A phenylalanine in a loop is the landmark of this site on a mycobacterial DUF5655 domain-containing protein. It lies beside β-strands that mix aromatic and acidic side chains, and the binder facing them is a nanobody of 120 residues. All structures here are computed, and every gain, loss or tie is likewise an estimate rather than a measurement.

Target: MTVVDDWQRTCSEFRIEEIWTGVFASGFGEVGDGRSFSFHTEQHRLVVDIYRPRLAGPVPHDEDVVARGSRHLFEIDVTDERSLAAAVRDVVSGLTR

Starting nanobody: QVQLQESGGGLVQPGGSLRLSCTASESTDSIYEWGWYRQISGKERELVARIIITRGYADYSDSVKGRFTITRDNTKNTVYLQMNSLKRGDTAVYYCNAMVFYSRRLHQIWGQGTQVTVSS

Structure prediction before any mutation:
Amino acid sequence: MTVVDDWQRTCSEFRIEEIWTGVFASGFGEVGDGRSFSFHTEQHRLVVDIYRPRLAGPVPHDEDVVARGSRHLFEIDVTDERSLAAAVRDVVSGLTR
Amino acid sequence: QVQLQESGGGLVQPGGSLRLSCTASESTDSIYEWGWYRQISGKERELVARIIITRGYADYSDSVKGRFTITRDNTKNTVYLQMNSLKRGDTAVYYCNAMVFYSRRLHQIWGQGTQVTVSS
């Protein structure tokens, strides 16, 4: 047994767990304080939902959303993973101050 | 494990319609997003349509916008793709995809695919 499993379970840092790039970008991650988030594109906006730490069920639902934000994709290349990830981090950061 | 089963594919004339169905083997409570992808022979698999459950938001590739409609039926663990005004260029294997959330992680689950052939 290694400490890695405990570290992964208790490590509190911003992390994108899943990211799909492109015009249909979407994904999931962790805020770093027990809250998770999801993101997806809606037309020309990046939309982010922040979920409470204890979800009502096995998957996040609208009732779990504690913050929601978006930004325009004008200067964001959603086909580039680093650019998309940076935009997601910025929106999440703005929602969790 | 969640398994997906597609149905509804077949041969249709240009301008015709088909309705694809995809049923999950378990409750859709854990499904965040449904998607329909297609693989045109010799090309990479591409997204055709998706529906994000928490928002009820449906999105489409430009090539099918206005012709295809994705809908879901929570009571049957099923998602549909209504395909109208079909063109020869829509010929492909169509795959159902679900993004399933387990233990704070997102997992993709794929169906086996169903062939759609648009030919006169």

Numbering runs sequentially along each chain, without an antibody scheme. Substitutions are always in the nanobody, and each variant is compared with the baseline, the best design so far.

## Tyr57 in CDR2

The first substitution, p.Tyr57Phe, alters a residue that rests against target Glu42 and hydrogen-bonds to the Gln43 backbone. Predicted affinity is essentially unchanged, and the baseline stays. Phenylalanine keeps the Glu42 contact without the hydrogen bond, suggesting that the hydroxyl contributes little.

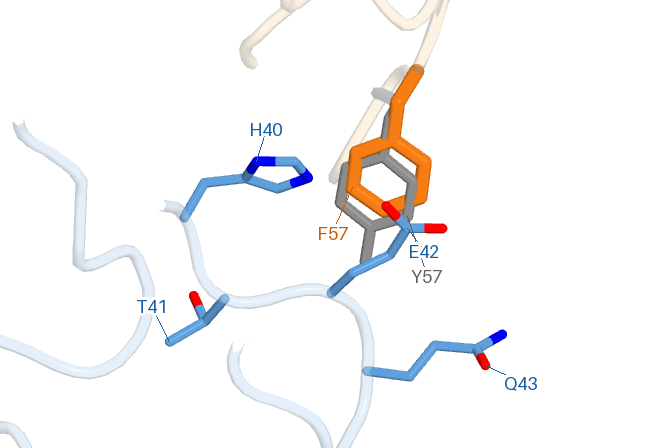
The p.Tyr57Phe site near target Glu42 and Gln43, with the old side chain gray, the new one orange and target residues blue. Only one of the repeated predictions is pictured each time, with dashes for its possible hydrogen bonds; the description keeps to bonds found in a majority of the models.

## Phe101 in CDR3

Phe101 covers the target's hydrophobic Phe28, Val59 and Pro60, and p.Phe101Leu removes its ring. The variant is a comparable predicted binder and is not adopted. Leucine retains only Val59, while nanobody Arg55 gains contact with target Arg68. Full coverage of this patch appears dispensable.

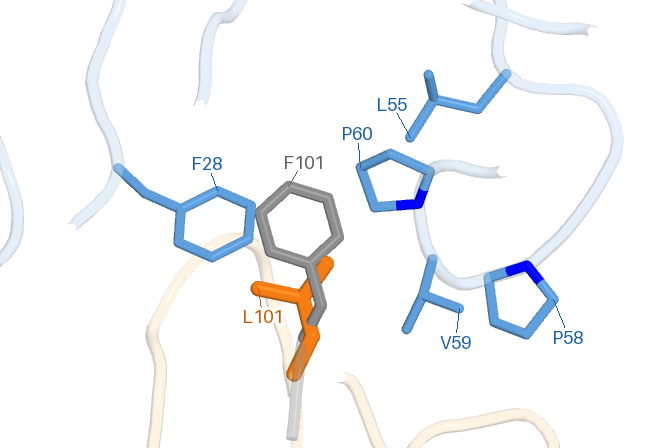
The p.Phe101Leu site beside target Phe28, Val59 and Pro60.

## Ser30 and Phe101

Next, p.Ser30Asn enlarges a CDR1 residue that grazes target Val59, and p.Phe101Trp enlarges the ring over the same patch. The pair is expected neither to help nor to hurt, so the baseline stands. Asparagine meets Val59 more fully, and tryptophan keeps phenylalanine's partners.

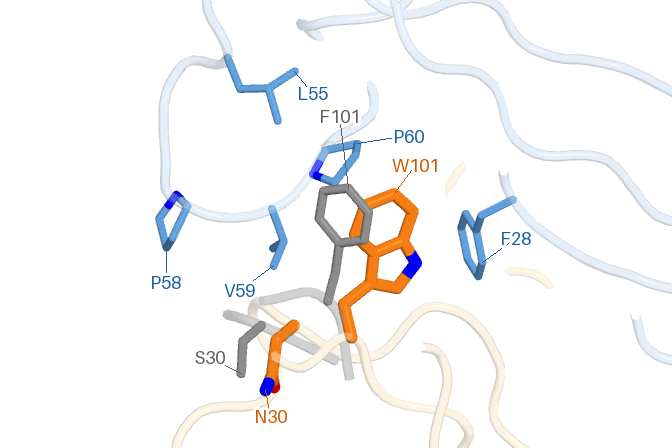
Substitutions p.Ser30Asn and p.Phe101Trp near target Phe28, Val59 and Pro60.

## Tyr32 in CDR1

With p.Tyr32Gly, the nanobody loses a side chain that lies against target Phe28 and hydrogen-bonds to Ser38. Predicted affinity decreases, and the variant is dropped. No reliable binding pose emerges; glycine probably leaves a gap and loosens the loop.

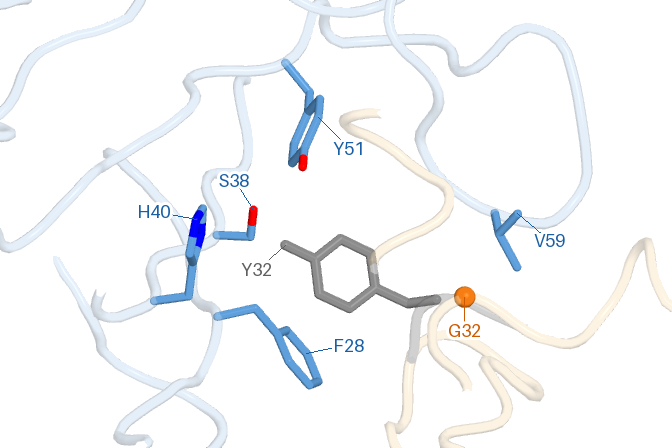
The p.Tyr32Gly site with target Phe28, Ser38 and His40.

## Arg50 and Asp59

This variant combines p.Arg50Leu and p.Asp59Glu in CDR2. Both original residues touch target Phe24, and Arg50 also hydrogen-bonds to the backbones of Phe24, Ala25 and Thr41 and to the Thr41 side chain. The result is a much poorer predicted binder, which is discarded. Its pose is uncertain. Leucine's inability to supply those bonds is a plausible cause, though the substitutions are not separated.

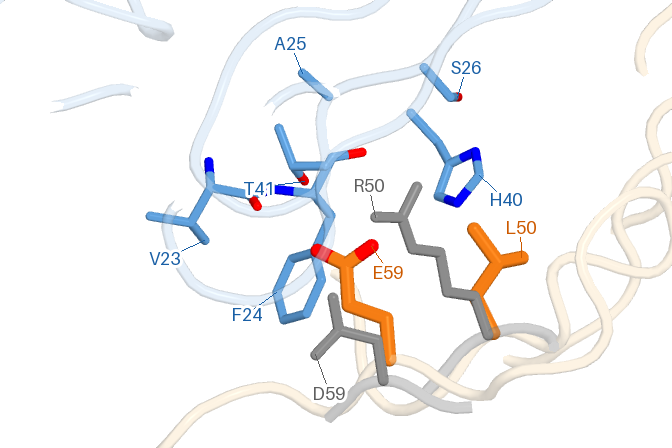
Substitutions p.Arg50Leu and p.Asp59Glu, laid onto the earlier pose, near target Phe24, Ala25 and Thr41.

## Ser30 and Glu33

In CDR1, p.Ser30Gly and p.Glu33Arg replace residues that brush target Val59 and Ser26, respectively. Together they are expected to hurt, and neither is kept. The variant cannot be placed with confidence, so contacts offer no explanation, although a bulky, oppositely charged residue at position 33 may fit badly.

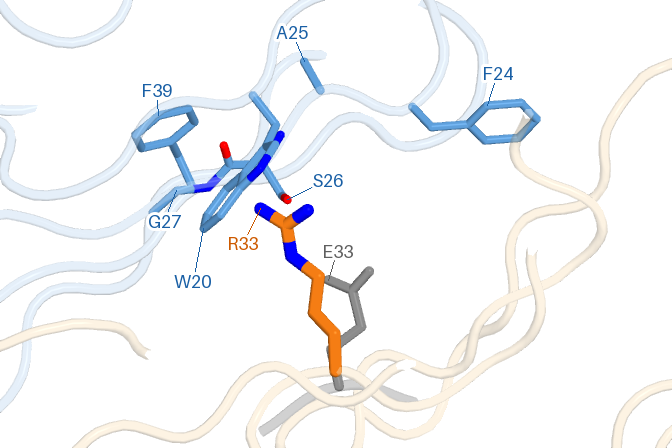
The p.Glu33Arg site, laid onto the earlier pose, near target Trp20, Phe24 and Ser26.

## Arg104 in CDR3

The substitution p.Arg104Ser removes an arginine that forms a salt bridge with target Glu30 and hydrogen-bonds to the Gly34 backbone. Predicted affinity holds level, leaving the baseline in place. Serine only skims target Phe28, while nanobody Tyr32 and Leu106 lose contact with target Phe28 and Trp20, respectively. The salt bridge seems expendable, perhaps because water competes for it.

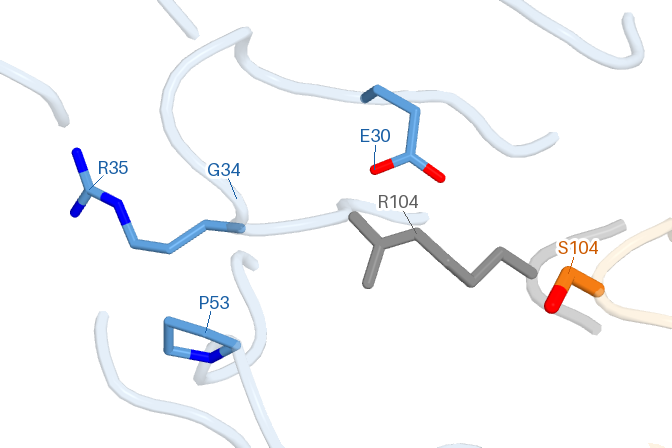
The p.Arg104Ser site near target Glu30 and Gly34.

## Ser30 and Thr54

Here p.Ser30Gly, beside target Val59, accompanies p.Thr54Ile in CDR2, where threonine only lightly meets target Tyr51, Pro60, His61 and Asp62. Predicted affinity increases greatly, and both substitutions enter the baseline. Isoleucine settles against Tyr51 and His61, glycine still just grazes Val59, and nanobody Tyr32 leaves target Phe28. Burying a larger nonpolar side chain against these rings is the likely benefit, but neither substitution is tested alone.

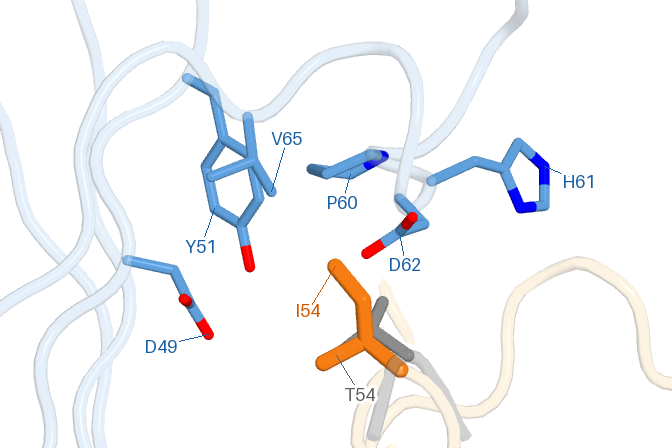
The p.Thr54Ile site among target Tyr51, Pro60, His61 and Asp62.

## Ser103 in CDR3

Ser103, replaced in p.Ser103Gly, has no lasting contact with the target. The change is expected to help and is carried forward. Glycine makes no steady contact either, but nanobody Arg105 gains a salt bridge to target Glu18, Arg104 hydrogen-bonds to the target's Gly34 backbone, and the nanobody's Asp29 backbone bonds to target His61. Added backbone freedom may let CDR3 seat better.

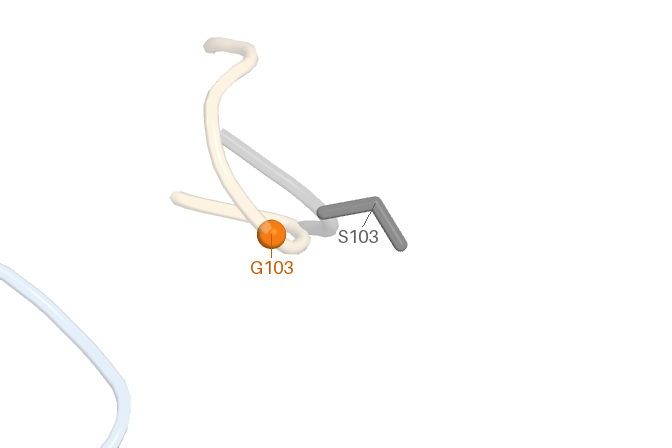
The p.Ser103Gly site, with no target residue close enough to be drawn.

## Ile52 in CDR2

The substitution p.Ile52His puts a polar ring where isoleucine leans on target His40. Predicted affinity decreases sharply, and isoleucine stays. No dependable pose is found; the position may need a compact nonpolar side chain.

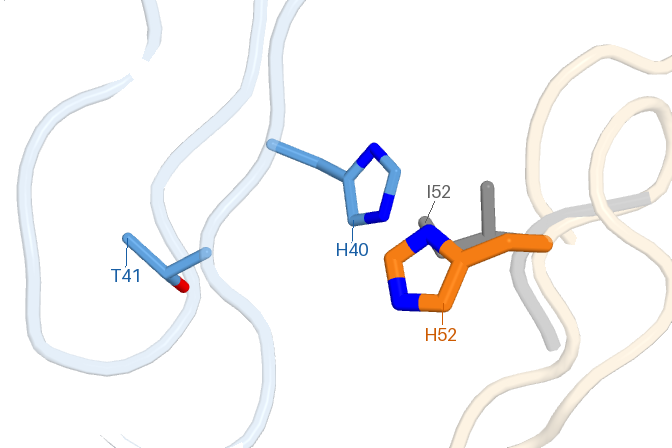
The p.Ile52His site beside target His40 and Thr41.

## Tyr32 and Arg105

Tyr32 now touches target Ser38 and hydrogen-bonds to His40 and the Phe39 backbone, while Arg105 in CDR3 forms salt bridges with target Glu17 and Glu18. Combining p.Tyr32Met with p.Arg105Pro gives a far poorer predicted binder, which is set aside. Methionine shifts to target Tyr51 and Pro60, and proline scarcely reaches the glutamates. Lost hydrogen bonds, lost charge pairing or proline's rigidity could each contribute.

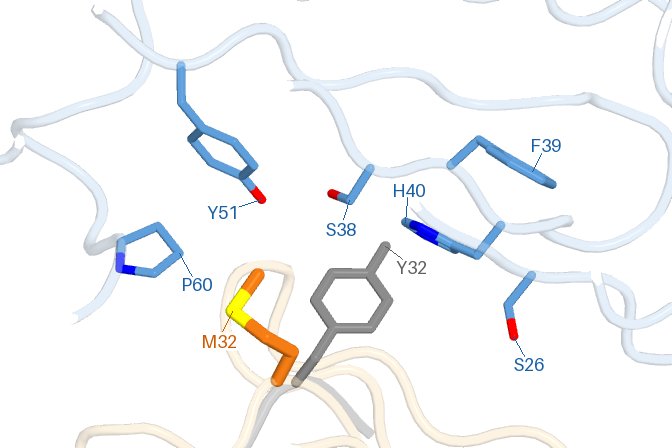
The p.Tyr32Met site with target Ser38, Phe39, His40, Tyr51 and Pro60.

## Arg50 in CDR2

The single substitution p.Arg50Tyr replaces the arginine bonded to target Phe24, Ala25 and Thr41. It is expected to hurt severely and is not retained. Tyrosine still touches Phe24 but hydrogen-bonds only to the Thr41 backbone, and nanobody Arg105 loses its bridge to target Glu18. A hydroxyl apparently cannot replace the guanidinium group's spread of donors.

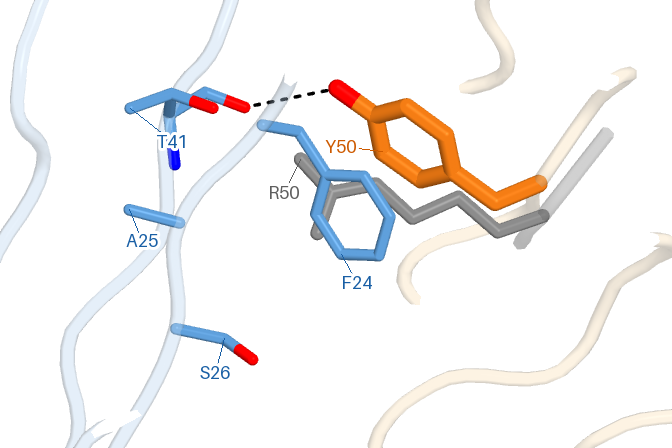
The p.Arg50Tyr site near target Phe24, Ala25 and Thr41.

## Met99 in CDR3

Met99 lies against target Trp20, and p.Met99Lys introduces a positive charge there. This better predicted binder becomes the baseline. Lysine keeps the Trp20 contact, while nanobody Tyr57 gains a hydrogen bond to target Gln43. The contacts do not settle the reason, but a cation may suit the indole ring and the acidic surface nearby.

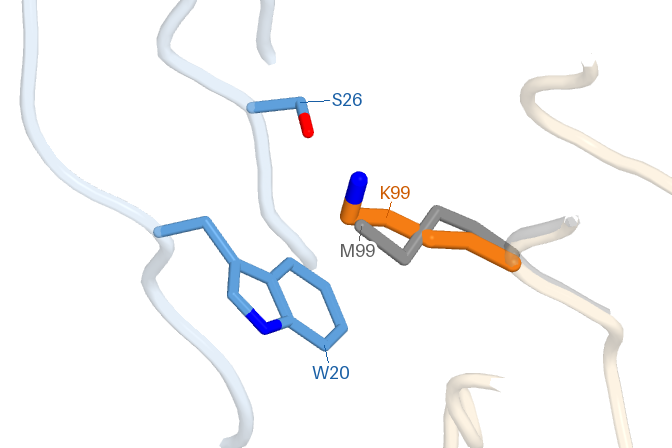
The p.Met99Lys site beside target Trp20 and Ser26.

## Tyr57 and Phe101

In this variant, p.Tyr57Arg replaces the ring touching target Glu42 and bonded to Gln43, and p.Phe101Tyr adds a hydroxyl over target Phe28, Val59 and Pro60. Predicted affinity decreases, so the baseline is kept. Arginine touches Glu42 and Gln43 without hydrogen bonds, tyrosine loses Phe28, and nanobody Arg104 trades target Glu30 for other partners. Similar contact losses were tolerated earlier, so the cause is unclear.

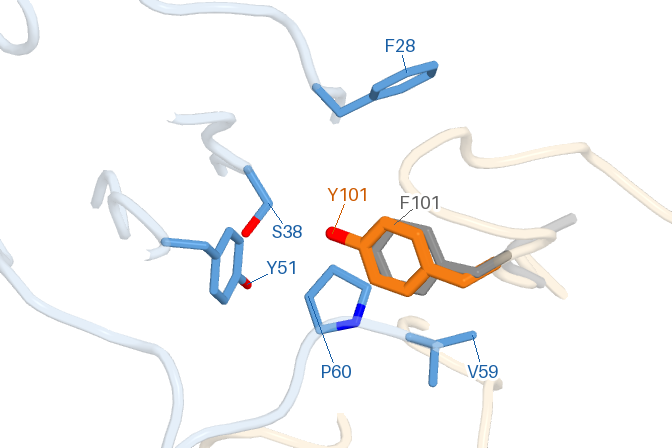
The p.Phe101Tyr site with target Phe28, Val59 and Pro60.

## Leu106 in CDR3

Leu106 nestles among target Glu18, Trp20 and Phe28, and its backbone hydrogen-bonds to Glu18. The isomeric change p.Leu106Ile yields a poorer predicted binder and is not kept. Isoleucine retains the aromatic partners but loses Glu18, hydrogen bond included. Branching nearer the backbone probably disturbs the fit.

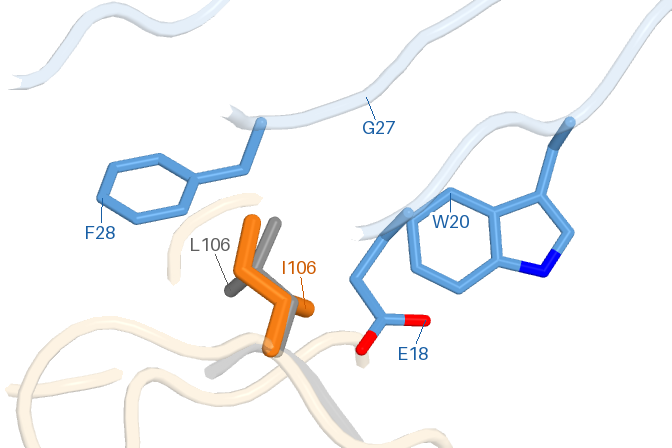
The p.Leu106Ile site among target Glu18, Trp20 and Phe28.

## Phe101 revisited

Now p.Phe101Trp is made alone, again over target Phe28, Val59 and Pro60. Predicted affinity remains about the same, and phenylalanine stays. Tryptophan additionally reaches target Ser38 and Tyr51, but nanobody Tyr32 and Tyr57 lose hydrogen bonds to the target's Phe39 backbone and Gln43, respectively, and Arg104 changes partners. Gains and losses may cancel.

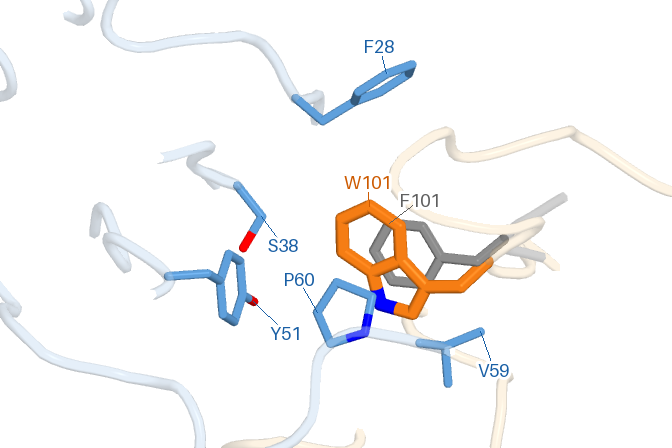
The p.Phe101Trp site with target Phe28, Ser38, Tyr51, Val59 and Pro60.

## Arg50 and Tyr57

Substitutions p.Arg50Ala and p.Tyr57Gly shorten the residues that engage target Phe24, Ala25 and Thr41 through Gln43. Predicted affinity decreases steeply, and the baseline holds. Neither replacement keeps steady contact with the target, and a new salt bridge from nanobody Arg55 to target Asp49 does not compensate. The result fits the other losses at position 50, though removing Tyr57 may add to it.

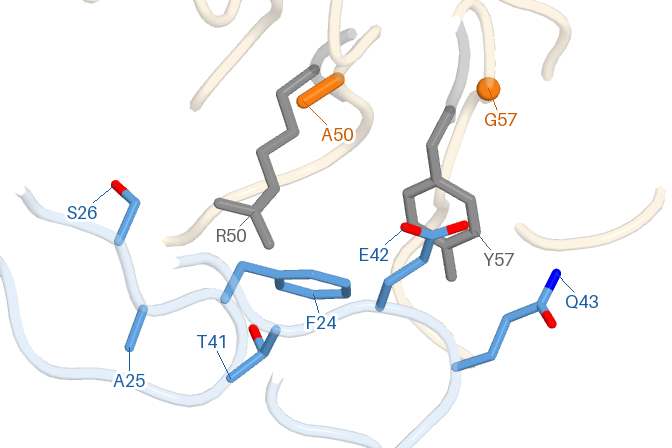
Substitutions p.Arg50Ala and p.Tyr57Gly near target Phe24, Ala25, Thr41, Glu42 and Gln43.

## What the predictions favor

The best design carries p.Ser30Gly, p.Thr54Ile, p.Met99Lys and p.Ser103Gly. It is a far better predicted binder than the start, with a confidently modelled interface.

Final nanobody: QVQLQESGGGLVQPGGSLRLSCTASESTDGIYEWGWYRQISGKERELVARIIIIRGYADYSDSVKGRFTITRDNTKNTVYLQMNSLKRGDTAVYYCNAKVFYGRRLHQIWGQGTQVTVSS

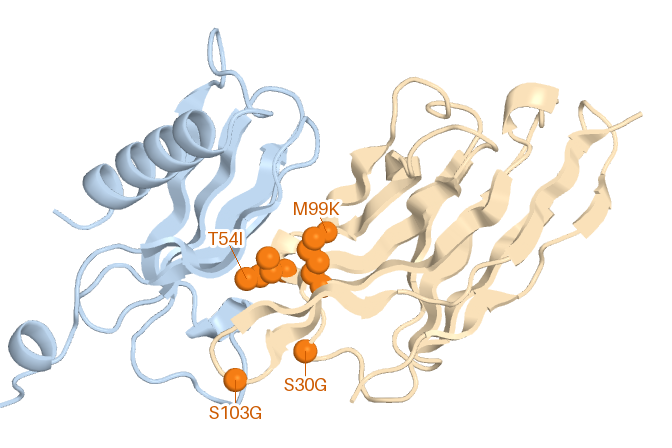
The final complex, with the target pale blue, the nanobody pale orange and side chains that differ from the start as orange spheres.

The predictions favor arginine at nanobody position 50, bonding to the backbone around target Phe24 and to Thr41, and tyrosine at 32, facing target Ser38 through His40. Aliphatic side chains suit position 52 against target His40 and, judging from a paired change, position 54 against target Tyr51 and His61. In CDR3 they favor lysine at 99 beside target Trp20, glycine at 103, leucine at 106 and probably arginine at 105 for the target's glutamates.

Position 101 accepts leucine, phenylalanine or tryptophan, position 57 accepts phenylalanine, and the charge at 104 appears optional. The changes to avoid, because they are expected to hurt, are replacing Arg50, stripping Tyr32, placing histidine at 52 and moving the side-chain branch at 106.